User: The target is 6-pyruvoyl tetrahydrobiopterin synthase: MSAAGDLRRRARLSRLVSFSASHRLHSPSLSDEENLRVFGKCNNPNGHGHNYKVVVTVHGEIDPVTGMVMNLTDLKEYMEEAIMKPLDHKNLDLDVPYFADAVSTTENVAVYIWESLQKLLPVGALYKVKVFETDNNIVVYKGE

The starting design is an 83-residue minibinder: EKDQRDLLAAIAAFRDVVDRMDSLTTREIYEVAWELLEAMRRFFRPRNPALYKELSKRFQALVKARDKRKLRKILDRIERLAQ

Structure prediction before any mutation:
């Protein structure tokens, strides 16, 4: 086992995409007063927007035949289906059914993208989703 | 051989996951499933690429569906084909 382990090289592969979306931080489980207190300016009923950046990381053994962890064209297509088509230029709360019942926090955006990619990617290939709401507000989710 | 032993060990590990599947998260299930998929690739693909593609595709679909009964059946098939 130990000597054979040196022949099994694993790597991580990341791809970045950007999308723009609008939203409001609002919970139907809270009163109007509670929503204002908890979410502050983000509770404005007119909504607001972000230019999100998403880094998707997959992992696996480097295929000795192809030299790849995953085909980048395939990863691009998975991210188009899971991220760009459903989220880009959308109002998260009104256009994306998932957010009808979940507050559209950066954390829940990361969870949404993670779960969507898990349906598309090969089993166990997804390592990490990292979402930048702004350059300063970053969430990492690994499916825990 | 080493690839065969690794495959049989990975099958056994995933049988344990199937038995506990209702109490495990997707992440926990997928981590062990991923190790089995890598072992299947090392053992089956050099020997029979068409068989590897069939088994891999079917196994992944059954993992995503969490179909315990059919997972047990395909694990029996994979183990039989490994021996």
């Amino acid at each position: 086992m130990s000597a054979a382990g040196d022949l099994r090289r694993r790597a991580r592969l990341s791809r970045l995409v950007s999308f723009s979306a609008s939203h409001r931080l609002h919970s139907p489980s809270l009163s109007d007063e509670e929503n204002l207190r908890v979410f502050g300016k983000c509770n404005n009923p007119n909504g607001h927007g972000h230019n999100y950046k998403v880094v998707v990381t997959v992992h696996g053994e480097i295929d000795p035949v192809t030299g790849m962890v995953m085909n980048l064209t395939d990863l691009k297509e998975y991210m188009e289906e899971a991220i760009m088509k459903p989220l880009d230029h959308k109002n998260l709360d009104l256009d994306v059914p998932y957010f009808a019942d979940a507050v559209s926090t950066t954390e829940n955006v990361a969870v949404y993208i993670w779960e969507s990619l898990q349906k598309l990617l090969p089993v166990g290939a997804l390592y990490k989703v990292k979402v930048f709401e702004t350059d300063n507000n970053i969430v990492v989710y690994k499916g825990e | 051989e080493k690839d065969q032993r690794d495959l049989l060990a990975a099958i056994a590990a995933f049988r344990d996951v199937v038995d506990r599947m209702d109490s495990l998260t997707t992440r926990e299930i997928y981590e062990v499933a991923w190790e089995l998929l890598e072992a299947m690739r090392r053992f089956f693909r050099p020997r029979n690429p068409a068989l590897y593609k069939e088994l891999s595709k079917r196994f992944q679909a059954l993992v995503k569906a969490r179909d315990k009964r059919k997972l047990r059946k395909i694990l029996d098939r994979i183990e039989r084909l490994a021996q």

Where do they meet?

Advisor: The binder covers a site made largely of loops and strands. Its helix 1 lies by target R8. Helix 2 runs from the target's C-terminal E144, past G124, H59 and R10, to the acidic E61 and D63. Helix 3 gathers around target V123. All structures and binding effects here are computed, not measured. Each trial is compared with the template, meaning the best design so far.

User: Binder R41, in helix 2, forms salt bridges with target E61 and D63. Predict the outcome of R41K on complex formation.

Advisor: Complex formation is predicted to be essentially unaffected, and the template stays. K41 only grazes target D63, while binder W34 gains contact with target E61 and binder R27 stops packing against target E144. Keeping a positive charge near the acidic pair may be enough.

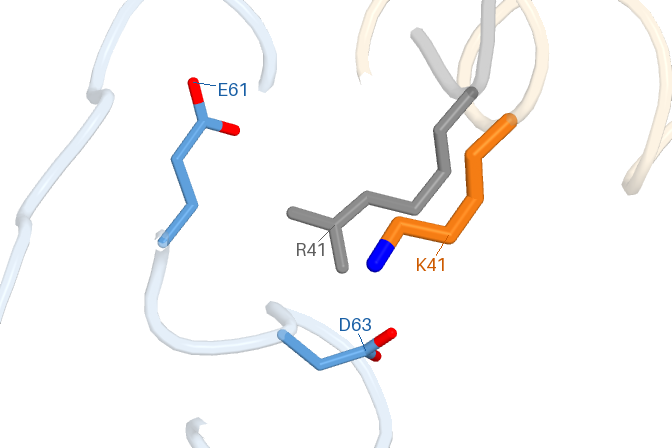
R41K beside target E61 and D63, with the old side chain gray, the new one orange and target residues blue. In every panel, a dashed line is a polar contact in that particular model; the text goes by what most predictions agree on, which may be fewer bonds.

User: Say what R41Y, replacing that same salt-bridging arginine, does to the interaction.

Advisor: It is predicted to loosen the interaction greatly, so R41 stays. The variant cannot be placed on the target with confidence. A bulky, neutral ring is probably a poor partner for two carboxylates.

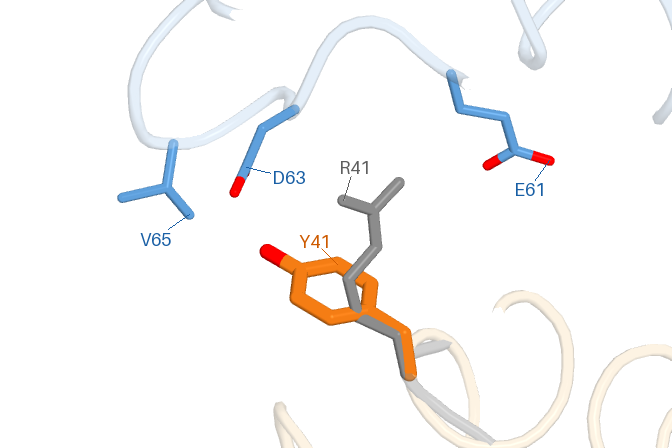
R41Y laid onto the template's pose, with target E61, D63 and V65.

User: Binder K2, in helix 1, sits near the like charge of target R8. How would the affinity of a version differing only by K2R compare?

Advisor: Its predicted affinity is higher, and K2R enters the template. R2 is still close to that positive charge, but it now rests against target R8 and hydrogen bonds to the backbone of target D6. Arginine's longer reach and flat, donor-rich end plausibly add enough contact to offset the repulsion.

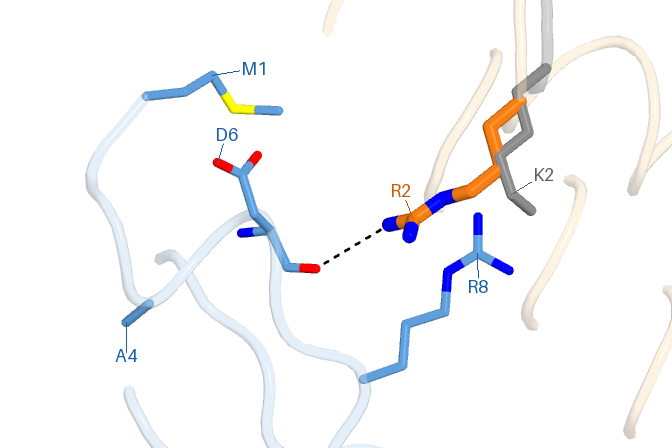
K2R with target M1, A4, D6 and R8.

User: In this template, binder R41 pairs with target E61 and D63 and also lies against the latter. Does R41Y enhance binding here?

Advisor: No, it sharply reduces predicted binding and is not kept. Again no reliable bound arrangement emerges. The added contacts at binder position 2 apparently cannot make up for a neutral ring at the acidic patch.

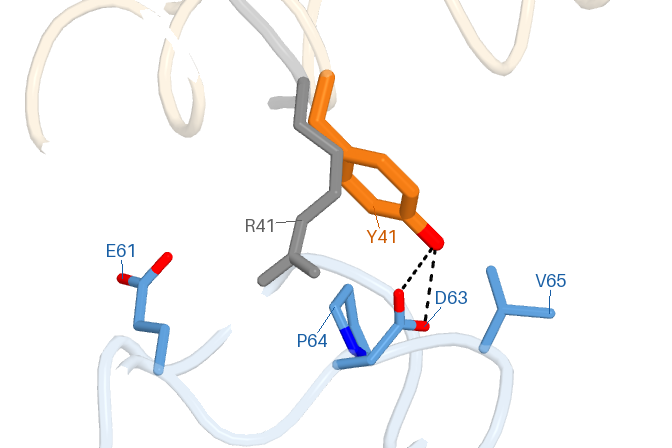
R41Y with target E61, D63, P64 and V65.

User: Binder V63, in helix 3, touches target V123. With V63E, would the complex be more or less stable?

Advisor: Much less stable, by prediction, so the valine stays. The variant's position on the target is uncertain. The likely cost is pressing a carboxylate, which prefers water, against a nonpolar side chain.

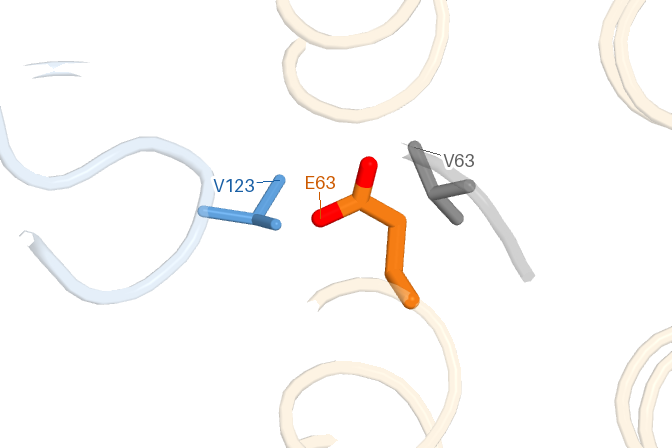
V63E with target V123.

User: Binder R45, in helix 2, makes a salt bridge with target D63. What's the likely effect of R45M?

Advisor: A large loss in binding is predicted, and the template is unchanged. M45 finds no lasting contact with the target. Methionine is long and flexible but uncharged, which suggests that length alone does not serve here.

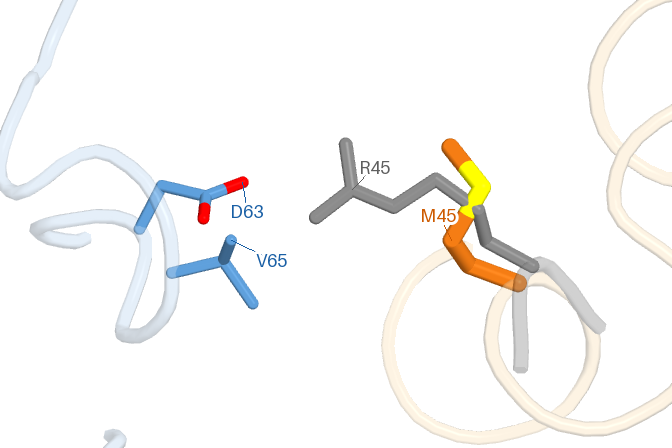
R45M with target D63 and V65.

User: Binder K64, in helix 3, hydrogen bonds to the backbone of target K119 and L121 and leans on target V123. Predict the outcome of K64W on complex formation.

Advisor: Complex formation is predicted to be strongly disfavored, so K64 remains. There is no dependable pose to inspect. Lysine's slender chain can deliver an amino group to neighboring backbone carbonyls, which a broad, rigid indole probably cannot imitate.

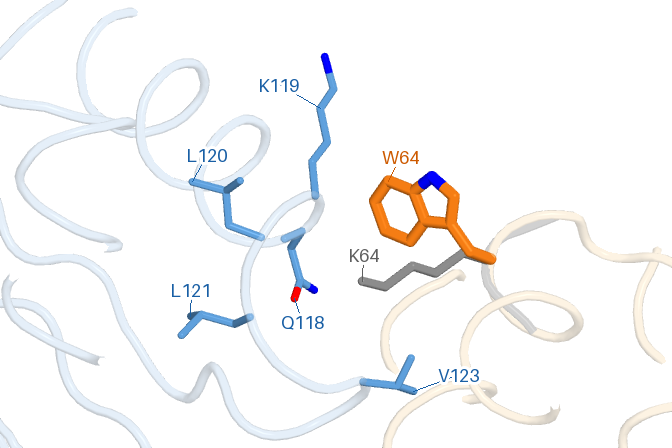
K64W laid onto the template's pose, with target Q118, K119, L120, L121 and V123.

User: Back at binder R45, the partner of target D63, what does R45Q do to the interaction?

Advisor: It loosens the modelled interaction and is set aside. Like methionine, glutamine holds no consistent contact with the target. Polarity without charge seems insufficient, so both results point to the salt bridge.

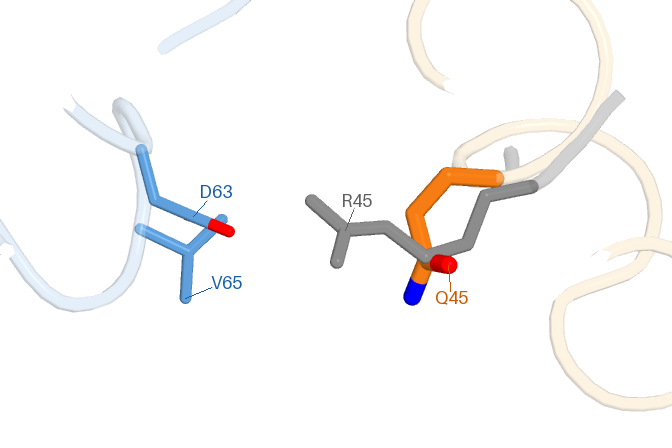
R45Q with target D63 and V65.

User: Binder R27, early in helix 2, lies against target E144. Imagine the template with only R27N added. How would its affinity compare?

Advisor: Higher affinity is predicted, and R27N is carried forward with K2R. N27 hydrogen bonds to the backbone of target K142 and fits against G143 and E144. A short amide seems to suit the main chain of the target's tail better than a long cation does, despite the acid nearby.

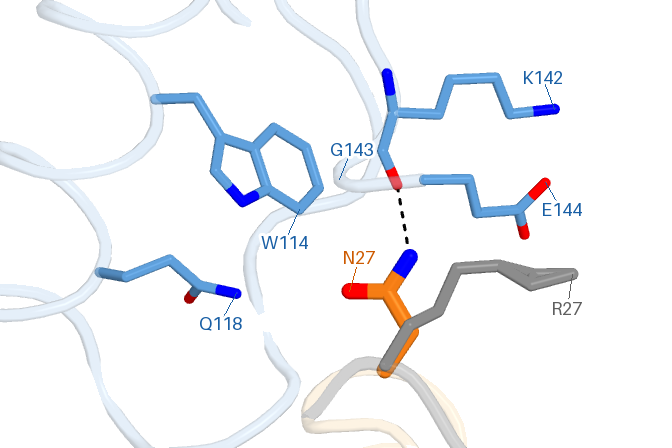
R27N with target W114, Q118, K142, G143 and E144.

User: Binder R42, in helix 2, forms a salt bridge with target E61 and touches target R8 despite their like charges. Does R42Q enhance binding?

Advisor: No, computed binding falls steeply, and R42 is retained. The variant has no well-defined placement. Any relief of repulsion from target R8 is presumably outweighed by giving up the salt bridge and arginine's packing.

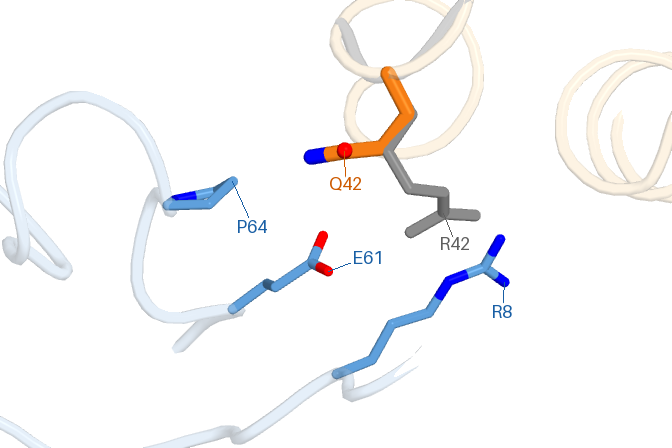
R42Q laid onto the template's pose, with target R8, E61 and P64.

User: Binder R2 bonds to the backbone of target D6 and rests on target R8. If R2F went in, would the complex be more or less stable?

Advisor: It is expected to be less stable, so R2 stays. F2 settles against target G5 and D6, but arginine's contacts are gone, as is a salt bridge from binder D3 to target R8. The ring's packing apparently does not repay the loss of those polar links.

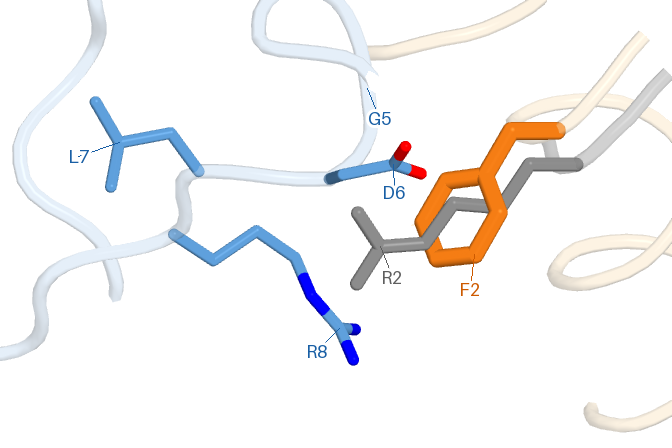
R2F with target G5, D6, L7 and R8.

User: Binder R41 still pairs with target E61 and D63. What's the likely effect of R41Q?

Advisor: The prediction is a large loss in binding, and the change is dropped. Q41 keeps no steady hold on the target, although binder R42 gains packing against target E61. With lysine tolerated and both tyrosine and glutamine costly, positive charge looks like the main requirement.

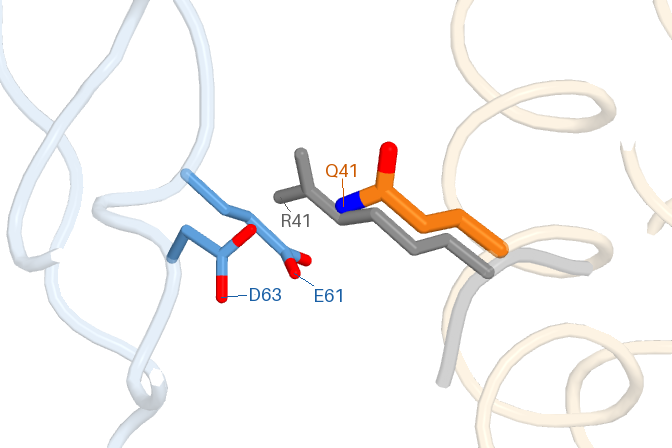
R41Q with target E61 and D63.

User: Binder W34, in helix 2, hydrogen bonds to the backbone of target H59 and covers target G60, P122, G124 and A125. Predict the outcome of W34H on complex formation.

Advisor: Complex formation is predicted to be favored, and W34H joins the template. H34 nestles against target H59 and G124 and hydrogen bonds to the G124 backbone. Binder K64 also picks up its bond to the backbone of target L121 again. The smaller ring may let this target loop seat better, even though it touches less of it.

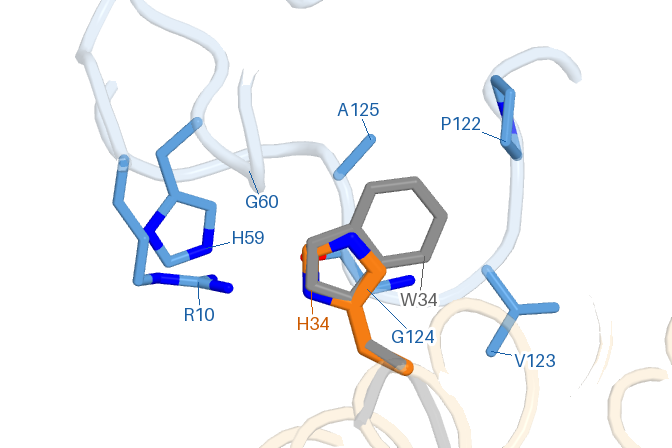
W34H with target R10, H59, G60 and P122 through A125.

User: Binder Y30, in helix 2, lies across target Q118, V123 and G124. Say what Y30V does to the interaction.

Advisor: It loosens the predicted interaction severely, so Y30 is kept. No trustworthy bound structure results. Valine is probably too short to span the surface that the ring covers, and its branched shape is not ideal in a helix.

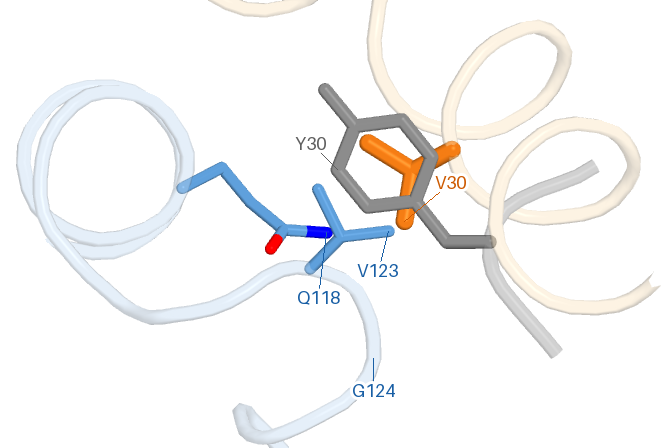
Y30V with target Q118, V123 and G124.

User: Binder E38, in helix 2, forms a salt bridge with target R10. It also touches the like-charged target E61 and hydrogen bonds to its backbone. How would affinity compare with E38D as the only change?

Advisor: Predicted affinity is lower, and E38 stays. D38 keeps the salt bridge and remains near the charge of target E61, but loses the packing and backbone bond there. Binder R41 trades its own bond to that backbone for a salt bridge with E61, and binder T25 loses a hydrogen bond to target E144. Glutamate's extra reach seems to matter, since the charge is the same.

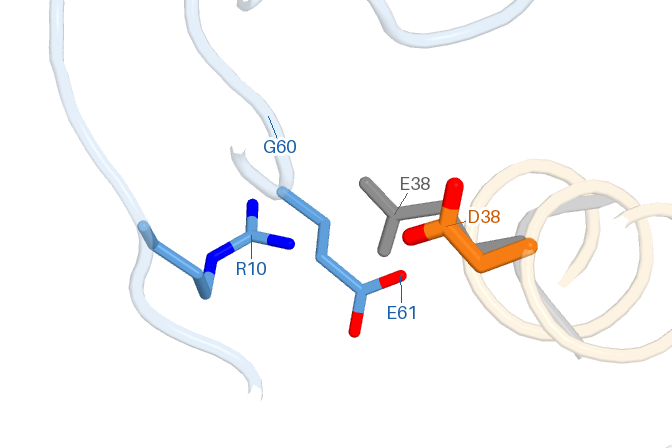
E38D with target R10, G60 and E61.

User: Binder K64 reaches the backbone of target K119 and L121 while touching target V123. Does K64R enhance binding?

Advisor: No, predicted binding is about the same, so the template keeps lysine. R64 preserves the bond to target L121 and the contact with V123, though not the bond to K119. Unlike tryptophan, another flexible, positive donor can apparently do most of the job.

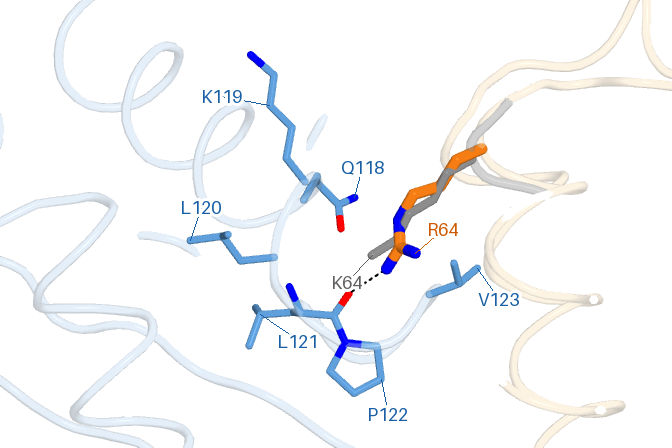
K64R with target Q118 through V123.

User: Which design is best overall?

Advisor: The one carrying K2R/R27N/W34H, which is predicted to bind far better than the start and has a confidently modelled interface.

Its sequence is: ERDQRDLLAAIAAFRDVVDRMDSLTTNEIYEVAHELLEAMRRFFRPRNPALYKELSKRFQALVKARDKRKLRKILDRIERLAQ

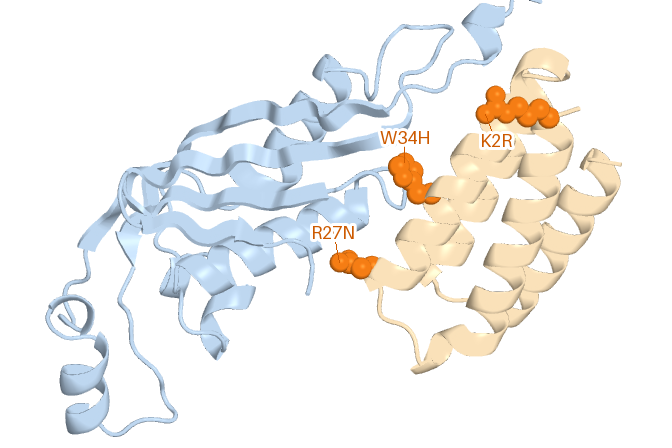
The whole complex, with the target pale blue, the binder pale orange and the K2R/R27N/W34H side chains as orange spheres.

User: What does this target want from a binder?

Advisor: The predictions favor positive side chains at binder positions 41, 42 and 45, facing target E61 and D63. Arginine serves at all three, and lysine is tolerated at 41. Around target V123, they favor a large ring at binder position 30, a nonpolar residue at 63, and lysine or arginine at 64 to reach the backbone. Binder Q60 also bonds to that loop, and binder D3 and D6 pair with target R8, though no trial changes them.

Elsewhere they favor side chains sized to hydrogen bond with the target's main chain: arginine at binder position 2, asparagine at 27, histidine at 34 and glutamate at 38, which also pairs with target R10. They argue against neutral replacements at 41, 42 or 45, an acid at 63, a bulky ring at 2 or 64, and shortening the side chain at 30 or 38.